# A helical minibinder against an asparagine synthetase domain-containing protein

Our target was a bacterial asparagine synthetase domain-containing protein: MRYLLQPIPFSVRAYSLPDLFAGKLHAVLFRKWGSRVKGRDWYDMVWFAGRHPSVSLTHLEQRMRQSGNWTEPKSLDAADLRRLLLDAVARLDIDQARAEVVPFVRDRRALDVWSAGFFTDVIGRITPASGTGDKP

The starting binder had 67 residues: SAEEIFDKISDGLYKYAKKYLSEDKIIILMAYLEEFLEDYLDSEELMEENIDYAVKKIKKLAEELNQ

Folding the sequences together gives this model.
């Protein structure tokens, strides 16, 4: 997708799948829409965890520092990510998130399993990538 | 606002594209777009008219994929 915005100085850009997953996790953790959660971000997280569970912690840290959500000198590690996601699950209104995402999914039966236990299992499948290990 | 524009791009394109693309492709495409726009917004090069231009280009691309 190299012709999207020709006036932009960086018209050629490549993101790996672990980078994309990192961006989605940033949205799950920190993207706000007024005071509500966007259920599609959680839906997409489930998809990535099942299909492409490798995540770039370097890219996630970069996004978190840009958004003011990681200010410590230490680098973000896998334990930090797991704790942040589990805290997010504990705060999530799952019924609200399910209702929000229904218009976007083809098969709403995929949402029947949504529970705190389900998301905890999903989070357990996420694996840190090396900074360069998953990119060809 | 930039956040409202992100929402319009994401939700609108997703709903439109699901008529033509598999869910896997839509999820990857939308994740890619969101990362691309985050880099653009963070660089302070993004103007409101550039966002409108990006939305038009994405809609045109989705229509071409229907052919």
């Amino acid at each position: 997708m190299r012709y999207l915005l020709q006036p932009i100085p960086f018209s050629v850009r490549a993101y790996s799948l672990p980078d994309l997953f990192a961006g989605k996790l940033h949205a799950v953790l920190f993207r706000k829409w007024g005071s509500r959660v966007k259920g599609r971000d959680w839906y997409d997280m489930v998809w990535f965890a099942g299909r492409h569970p490798s995540v770039s912690l370097t890219h996630l840290e970069q996004r978190m520092r840009q958004s003011g959500n990681w200010t410590e000198p230490k680098s973000l590690d896998a334990a930090d990510l797991r704790r942040l996601l589990l805290d997010a699950v504990a705060r999530l209104d799952i019924d609200q998130a399910r209702a929000e995402v229904v218009p976007f999914v083809r098969d709403r039966r995929a949402l029947d399993v949504w529970s705190a236990g389900f998301f905890t299992d999903v989070i357990g499948r996420i694996t840190p990538a090396s900074g360069t290990g998953d990119k060809p | 606002s930039a956040e409202e524009i992100f929402d319009k791009i994401s939700d609108g394109l997703y709903k439109y594209a699901k008529k033509y693309l598999s869910e896997d492709k839509i999820i990857i495409l939308m994740a890619y777009l969101e990362e691309f726009l985050e880099d653009y917004l963070d660089s302070e090069e993004l103007m409101e008219e550039n966002i409108d231009y990006a939305v038009k280009k994405i809609k045109k691309l989705a229509e071409e994929l229907n052919q």

The site mixed hydrophobic patches with many basic side chains. Binder helix 1 lay against the target's Trp33, Lys38, Arg40 and Phe104. Helix 2 crossed a patch formed by target Leu17, Leu20, Trp47 and Phe48, then ran on toward Tyr15, His59 and Arg63.

All the structures and outcomes here came from computer models, and none was checked by experiment. Each design was built on the best so far, the incumbent, and compared with it.

## Helix 1 and the binder's body

We began with binder Asp11 to Asn, which left predicted binding about the same. The aspartate had formed salt bridges with target Lys38 and Arg40. The neutral amide gave these up but hydrogen-bonded to Arg40 and still rested on Phe104, so the charge appeared dispensable. The starting design stayed.

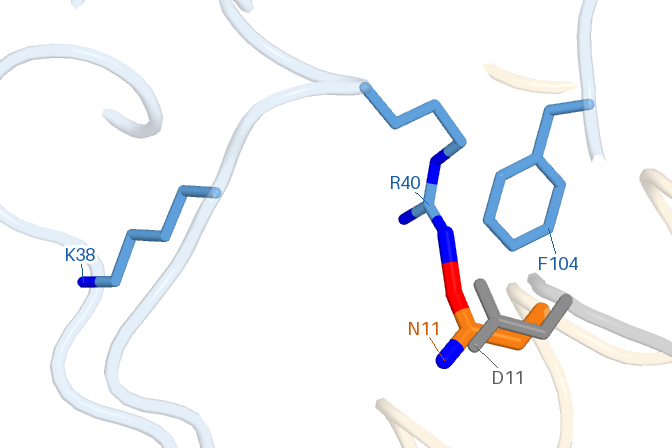
Binder Asp11 to Asn beside target Lys38, Arg40 and Phe104, with the old side chain gray, the new one orange and target residues blue. In every panel, a dashed line is a polar contact in that particular model; some don't hold up in repeat predictions, and the text doesn't count them.

Binder Leu29 to Phe together with Leu61 to Met also ranked level, and was not kept. The pose shifted, but neither position had a steady contact with the target before or after.

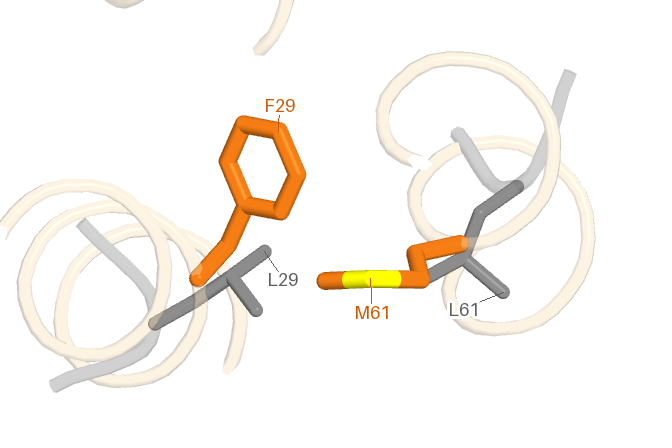
Leu29 to Phe and Leu61 to Met, with the old binder laid onto the new pose.

Binder Asn50 to Phe, in helix 3, was predicted to strengthen binding and became the incumbent. Neither side chain made lasting contact with the target. The pose moved, bringing binder Phe36 onto target Ile8 and breaking the salt bridge from binder Asp7 to target Lys38. The benefit was presumably indirect, perhaps through how the binder's helices sat together.

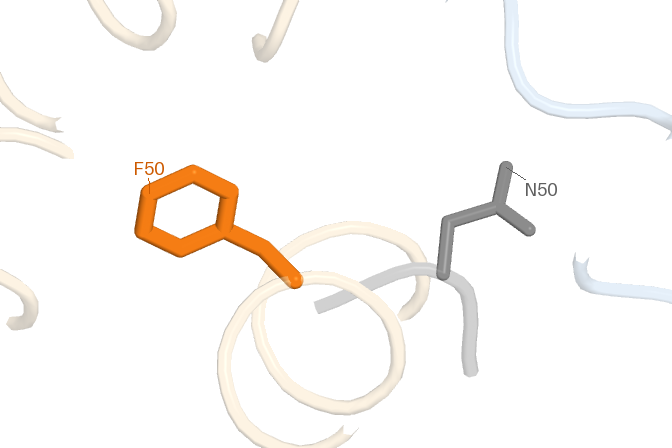
Asn50 to Phe, with the old binder laid onto the new pose.

## The loop and its flanking helices

With binder Leu21 to Trp, the modelled interaction got far weaker. This loop residue kept its backbone hydrogen bond to target Arg106, and binder Tyr53 even gained contact with target Phe10. The contacts did not explain the loss, though a bulky indole may have been hard to fit in the loop. Leucine stayed.

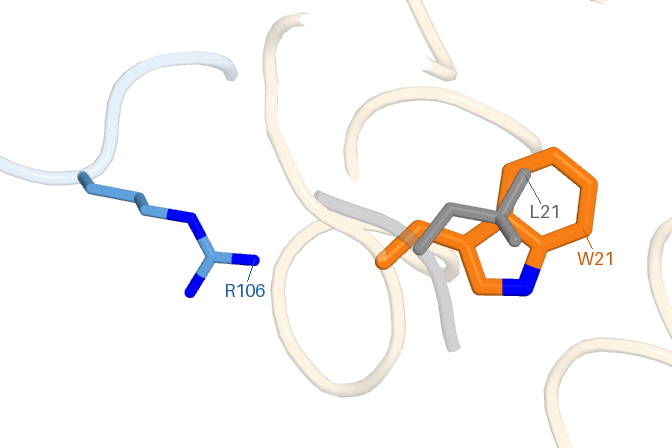
Leu21 to Trp next to target Arg106.

Binder Phe36 to Glu made no real difference to predicted binding and was set aside. The ring had rested on target Ile8, whereas the glutamate only grazed Ser11 and Tyr15. Possibly in compensation, binder Asp7 hydrogen-bonded to target Trp33 and regained Lys38, while binder Tyr40 met target Phe10.

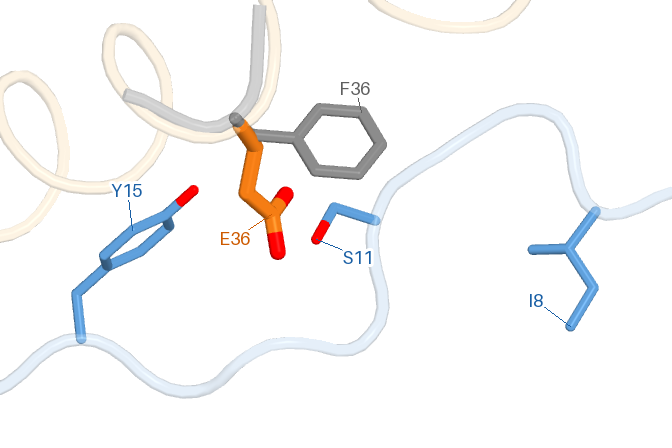
Phe36 to Glu among target Ile8, Ser11 and Tyr15.

Binder Lys15 to Leu ranked alongside the incumbent without displacing it. Both side chains lay against target Phe104, which suggested that the hydrocarbon part of lysine served that ring about as well as leucine did.

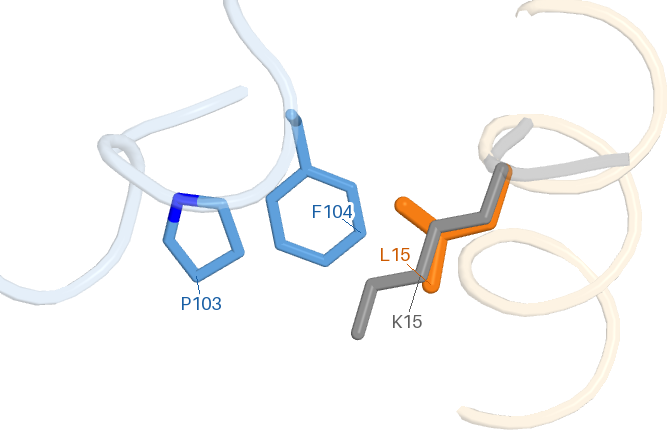
Lys15 to Leu near target Pro103 and Phe104.

For binder Asp24 to Ser, predicted binding again held steady, and aspartate was retained. Serine preserved the hydrogen bond and packing with target Trp47 but lost the salt bridge to Arg51. That bridge seemed optional, although a new one between binder Asp39 and target Arg13 may have offset its loss.

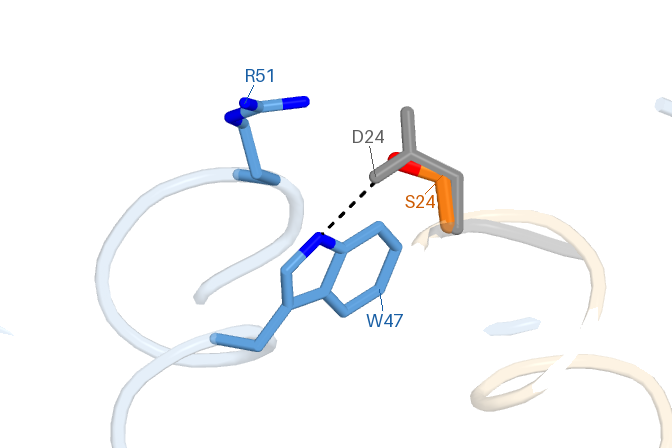
Asp24 to Ser facing target Trp47 and Arg51.

## The far end of helix 2, and helix 3

Binder Asp39 to Glu was expected to give a stronger binder, and it took over as incumbent. The aspartate had hydrogen-bonded to target Tyr15 and paired with Arg63, yet the longer glutamate had no steady partner in this model. Elsewhere, binder Phe6, Asp7 and Ala31 gained packing against target Arg31, Lys38 and Lys24, respectively, while binder Glu35 and Phe36 lost some contacts. The gain may have come from this resettling of the interface.

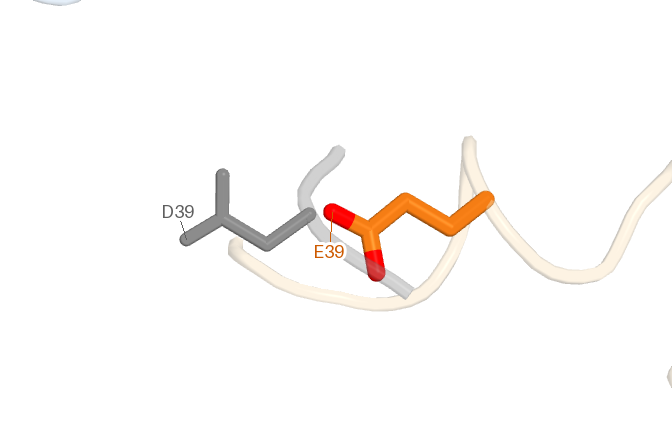
Asp39 to Glu, with the old binder laid onto the new pose.

Binder Lys60 to Glu ranked worse and was dropped. Neither residue engaged the target, but binder Phe6 and Asp7 lost their packing on target Arg31, Trp33 and Lys38. New contacts from binder Glu38 and Glu39 apparently did not make up for it. Reversing a charge on helix 3 may thus have unsettled helix 1.

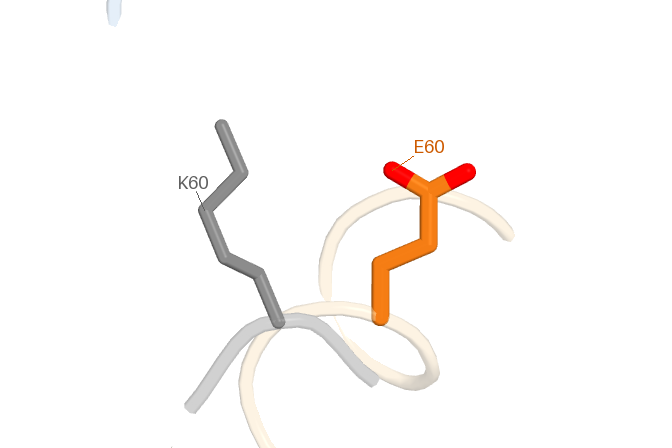
Lys60 to Glu, with the old binder laid onto the new pose.

## Around target Phe104, Tyr15 and Tyr43

Pairing binder Lys18 to Gln with Phe36 to Leu left the modelled interaction essentially unchanged, so neither was kept. Lysine had hydrogen-bonded to the backbone of target Pro103 and leaned on Phe104. Glutamine bonded to the Phe104 backbone instead, while binder Lys15 took over at Pro103. Leu36 gave up the ring's packing on target Arg13 and Tyr15, consistent with the earlier tolerance at that position.

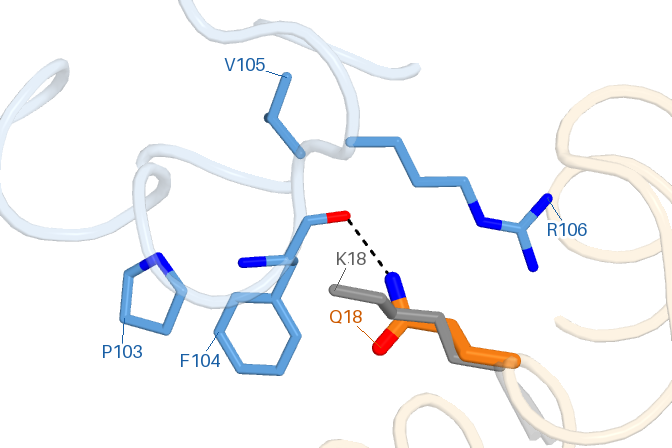
Lys18 to Gln beside target Pro103, Phe104, Val105 and Arg106.

Binder Lys18 to Leu with Tyr53 to Trp was predicted to weaken binding sharply, and the incumbent stood. Leucine packed on target Phe104 and Arg106 and kept the main-chain bond to Arg106, but unlike lysine or glutamine, its side chain could not donate a hydrogen bond. Trp53 kept the tyrosine's contact with target Ile8 and lost Phe10. Either substitution, or both, could have been responsible.

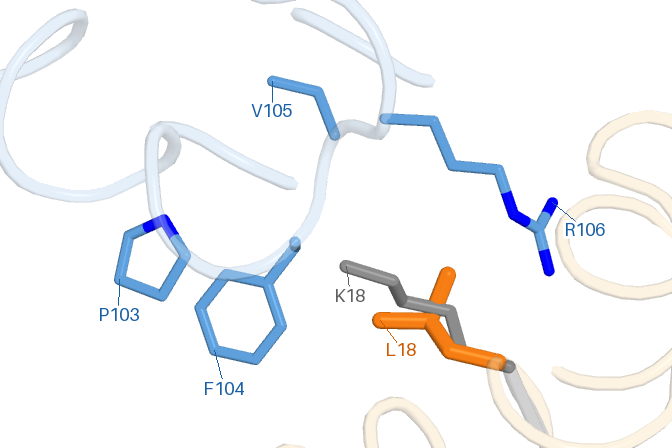
Lys18 to Leu beside target Pro103, Phe104, Val105 and Arg106.

Binder Glu35 to Phe was expected to be a weaker binder and went no further. Glutamate had packed on target Tyr15, hydrogen-bonded to His59 and formed a salt bridge with Arg63. The ring offered only packing, on Tyr15 and His59. Binder Glu38 picked up salt bridges to target Arg31 and Arg63, but these seemed a poor replacement for an acid at position 35.

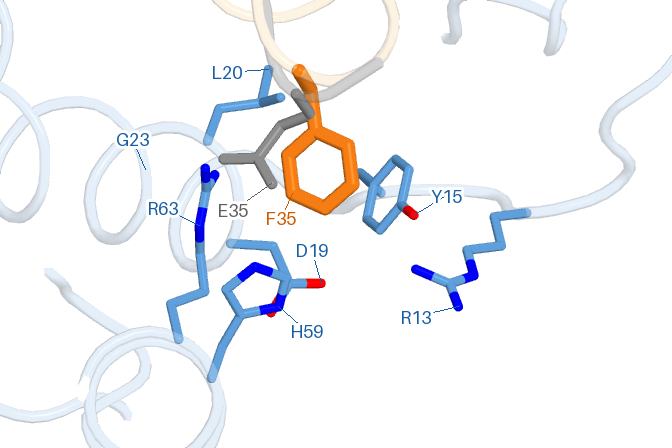
Glu35 to Phe, with target Tyr15, His59 and Arg63 among the surrounding residues.

Combining binder Leu21 to Met and Glu23 to Arg ranked far worse, and both were discarded. Met21 lost the backbone hydrogen bond to target Arg106. Arg23 kept the glutamate's hydrogen bond and packing with target Tyr43 but put positive charge near Arg51. A disturbed loop and charge repulsion were both plausible causes, and this design could not separate them.

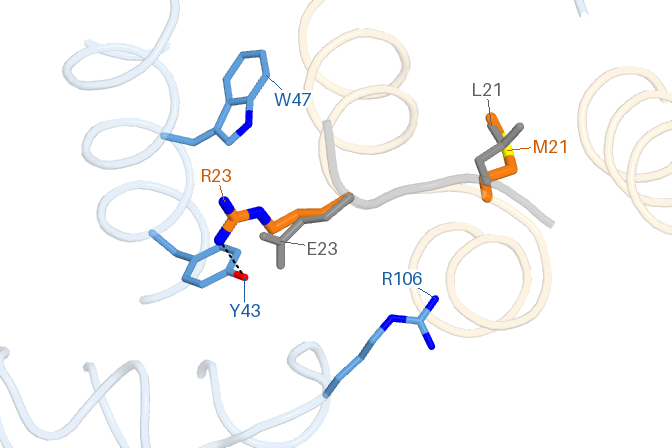
Leu21 to Met and Glu23 to Arg, with target Tyr43, Trp47 and Arg106.

## The middle of the interface

With binder Tyr14 to Arg and Lys15 to Leu, the modelled interaction got stronger, making this the incumbent. Arginine kept the tyrosine's packing on target Arg40 and Phe104 and added a salt bridge to Asp44, despite lying near the positive Lys24 and Arg40. Leu15 stayed on Phe104. Since leucine alone had been neutral in an earlier incumbent, the new bridge was the likelier explanation, but Arg14 was never tried by itself.

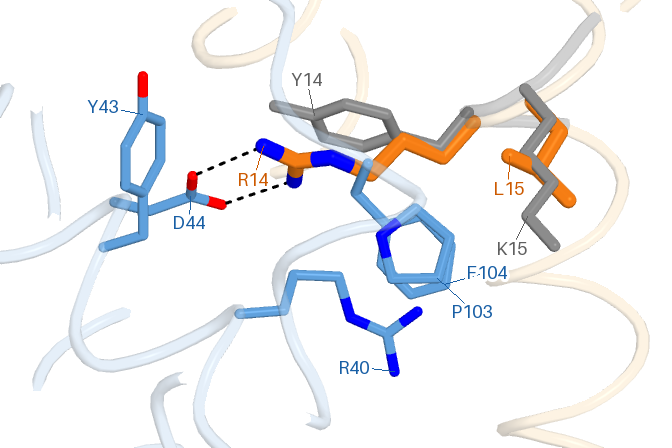
Tyr14 to Arg and Lys15 to Leu, with target Arg40, Tyr43, Asp44, Pro103 and Phe104.

Binder Ala31 to Glu was predicted to weaken binding, so alanine remained. Its methyl group had nestled against target Leu20 and Phe48. Glutamate gained a salt bridge and a hydrogen bond with target Lys24 but lost Phe48. Binder Tyr32 also came off target Leu20, and binder Glu35 lost its bond to His59. A longer, charged side chain probably crowded this snug spot.

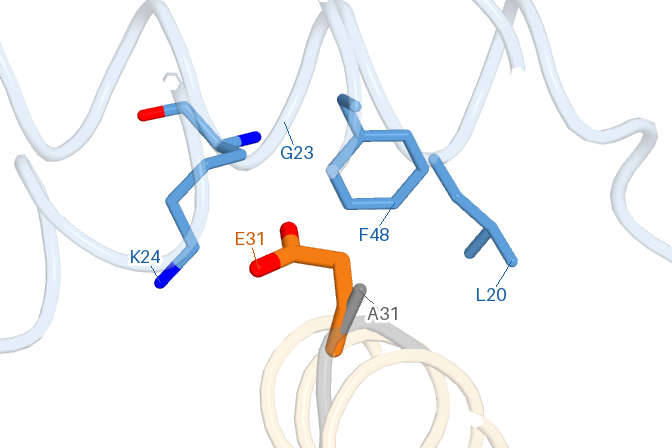
Ala31 to Glu among target Leu20, Gly23, Lys24 and Phe48.

Binder Ala31 to Gly with Glu49 to Arg was expected to be a much weaker binder and was not adopted. Glycine scarcely reached target Leu20 and lost Phe48, while Arg49, at a position previously out of contact, just brushed target Pro7. Binder Tyr32, Phe36 and Glu39 all lost contacts with target Arg13. Glycine removes packing and tends to loosen helices, but the charge reversal may have contributed too.

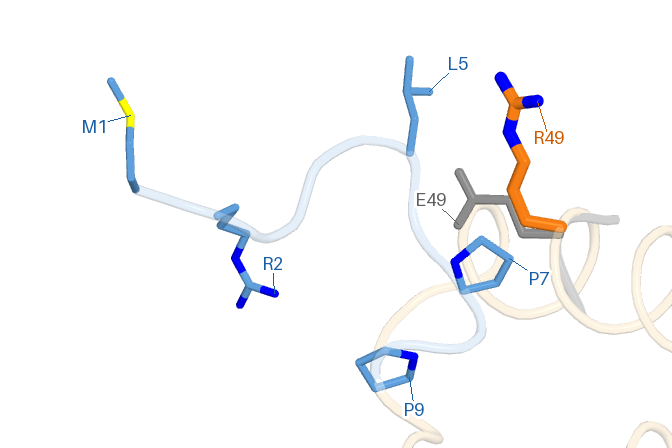
Glu49 to Arg near target Met1, Arg2, Leu5, Pro7 and Pro9.

## The whole interface

The best design overall carried Tyr14 to Arg, Lys15 to Leu, Asp39 to Glu and Asn50 to Phe: SAEEIFDKISDGLRLYAKKYLSEDKIIILMAYLEEFLEEYLDSEELMEEFIDYAVKKIKKLAEELNQ

It ranked far better than the start, and its interface was predicted with confidence. In this model, binder Glu39 formed a salt bridge with target Arg13.

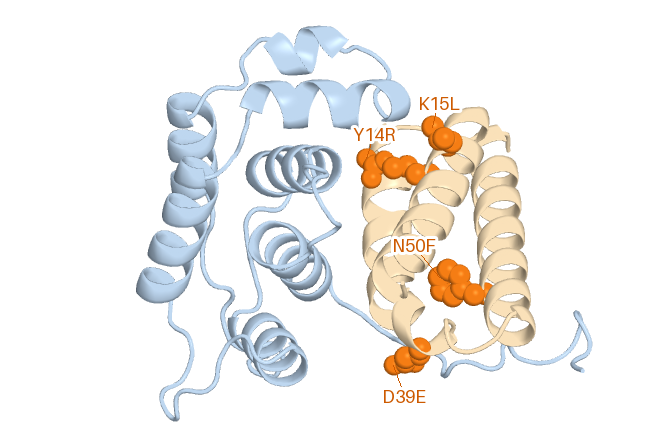
The final complex, with the target pale blue, the binder pale orange and the side chains that differ from the start as orange spheres.

The predictions favored a hydrophobic center, with binder Ile27, Ile28, Ala31 and Tyr32 covering target Leu17, Leu20, Trp47 and Phe48. Of these, only position 31 was varied, and small, nonpolar alanine did best. Around that center, they favored an acid at binder position 35 for target His59 and Arg63, and Arg14 reaching target Asp44, with Leu15 on Phe104. Binder position 18 appeared to suit a hydrogen-bond donor for the target's backbone. Glu39 and Phe50 helped for less obvious reasons, while positions 11, 24 and 36 tolerated change.

The models argued against Trp at binder position 21, Glu at 31 or 60, and Phe at 35. The pairs Leu18 with Trp53, Met21 with Arg23, and Gly31 with Arg49 were also best avoided, though the blame within each remained unresolved.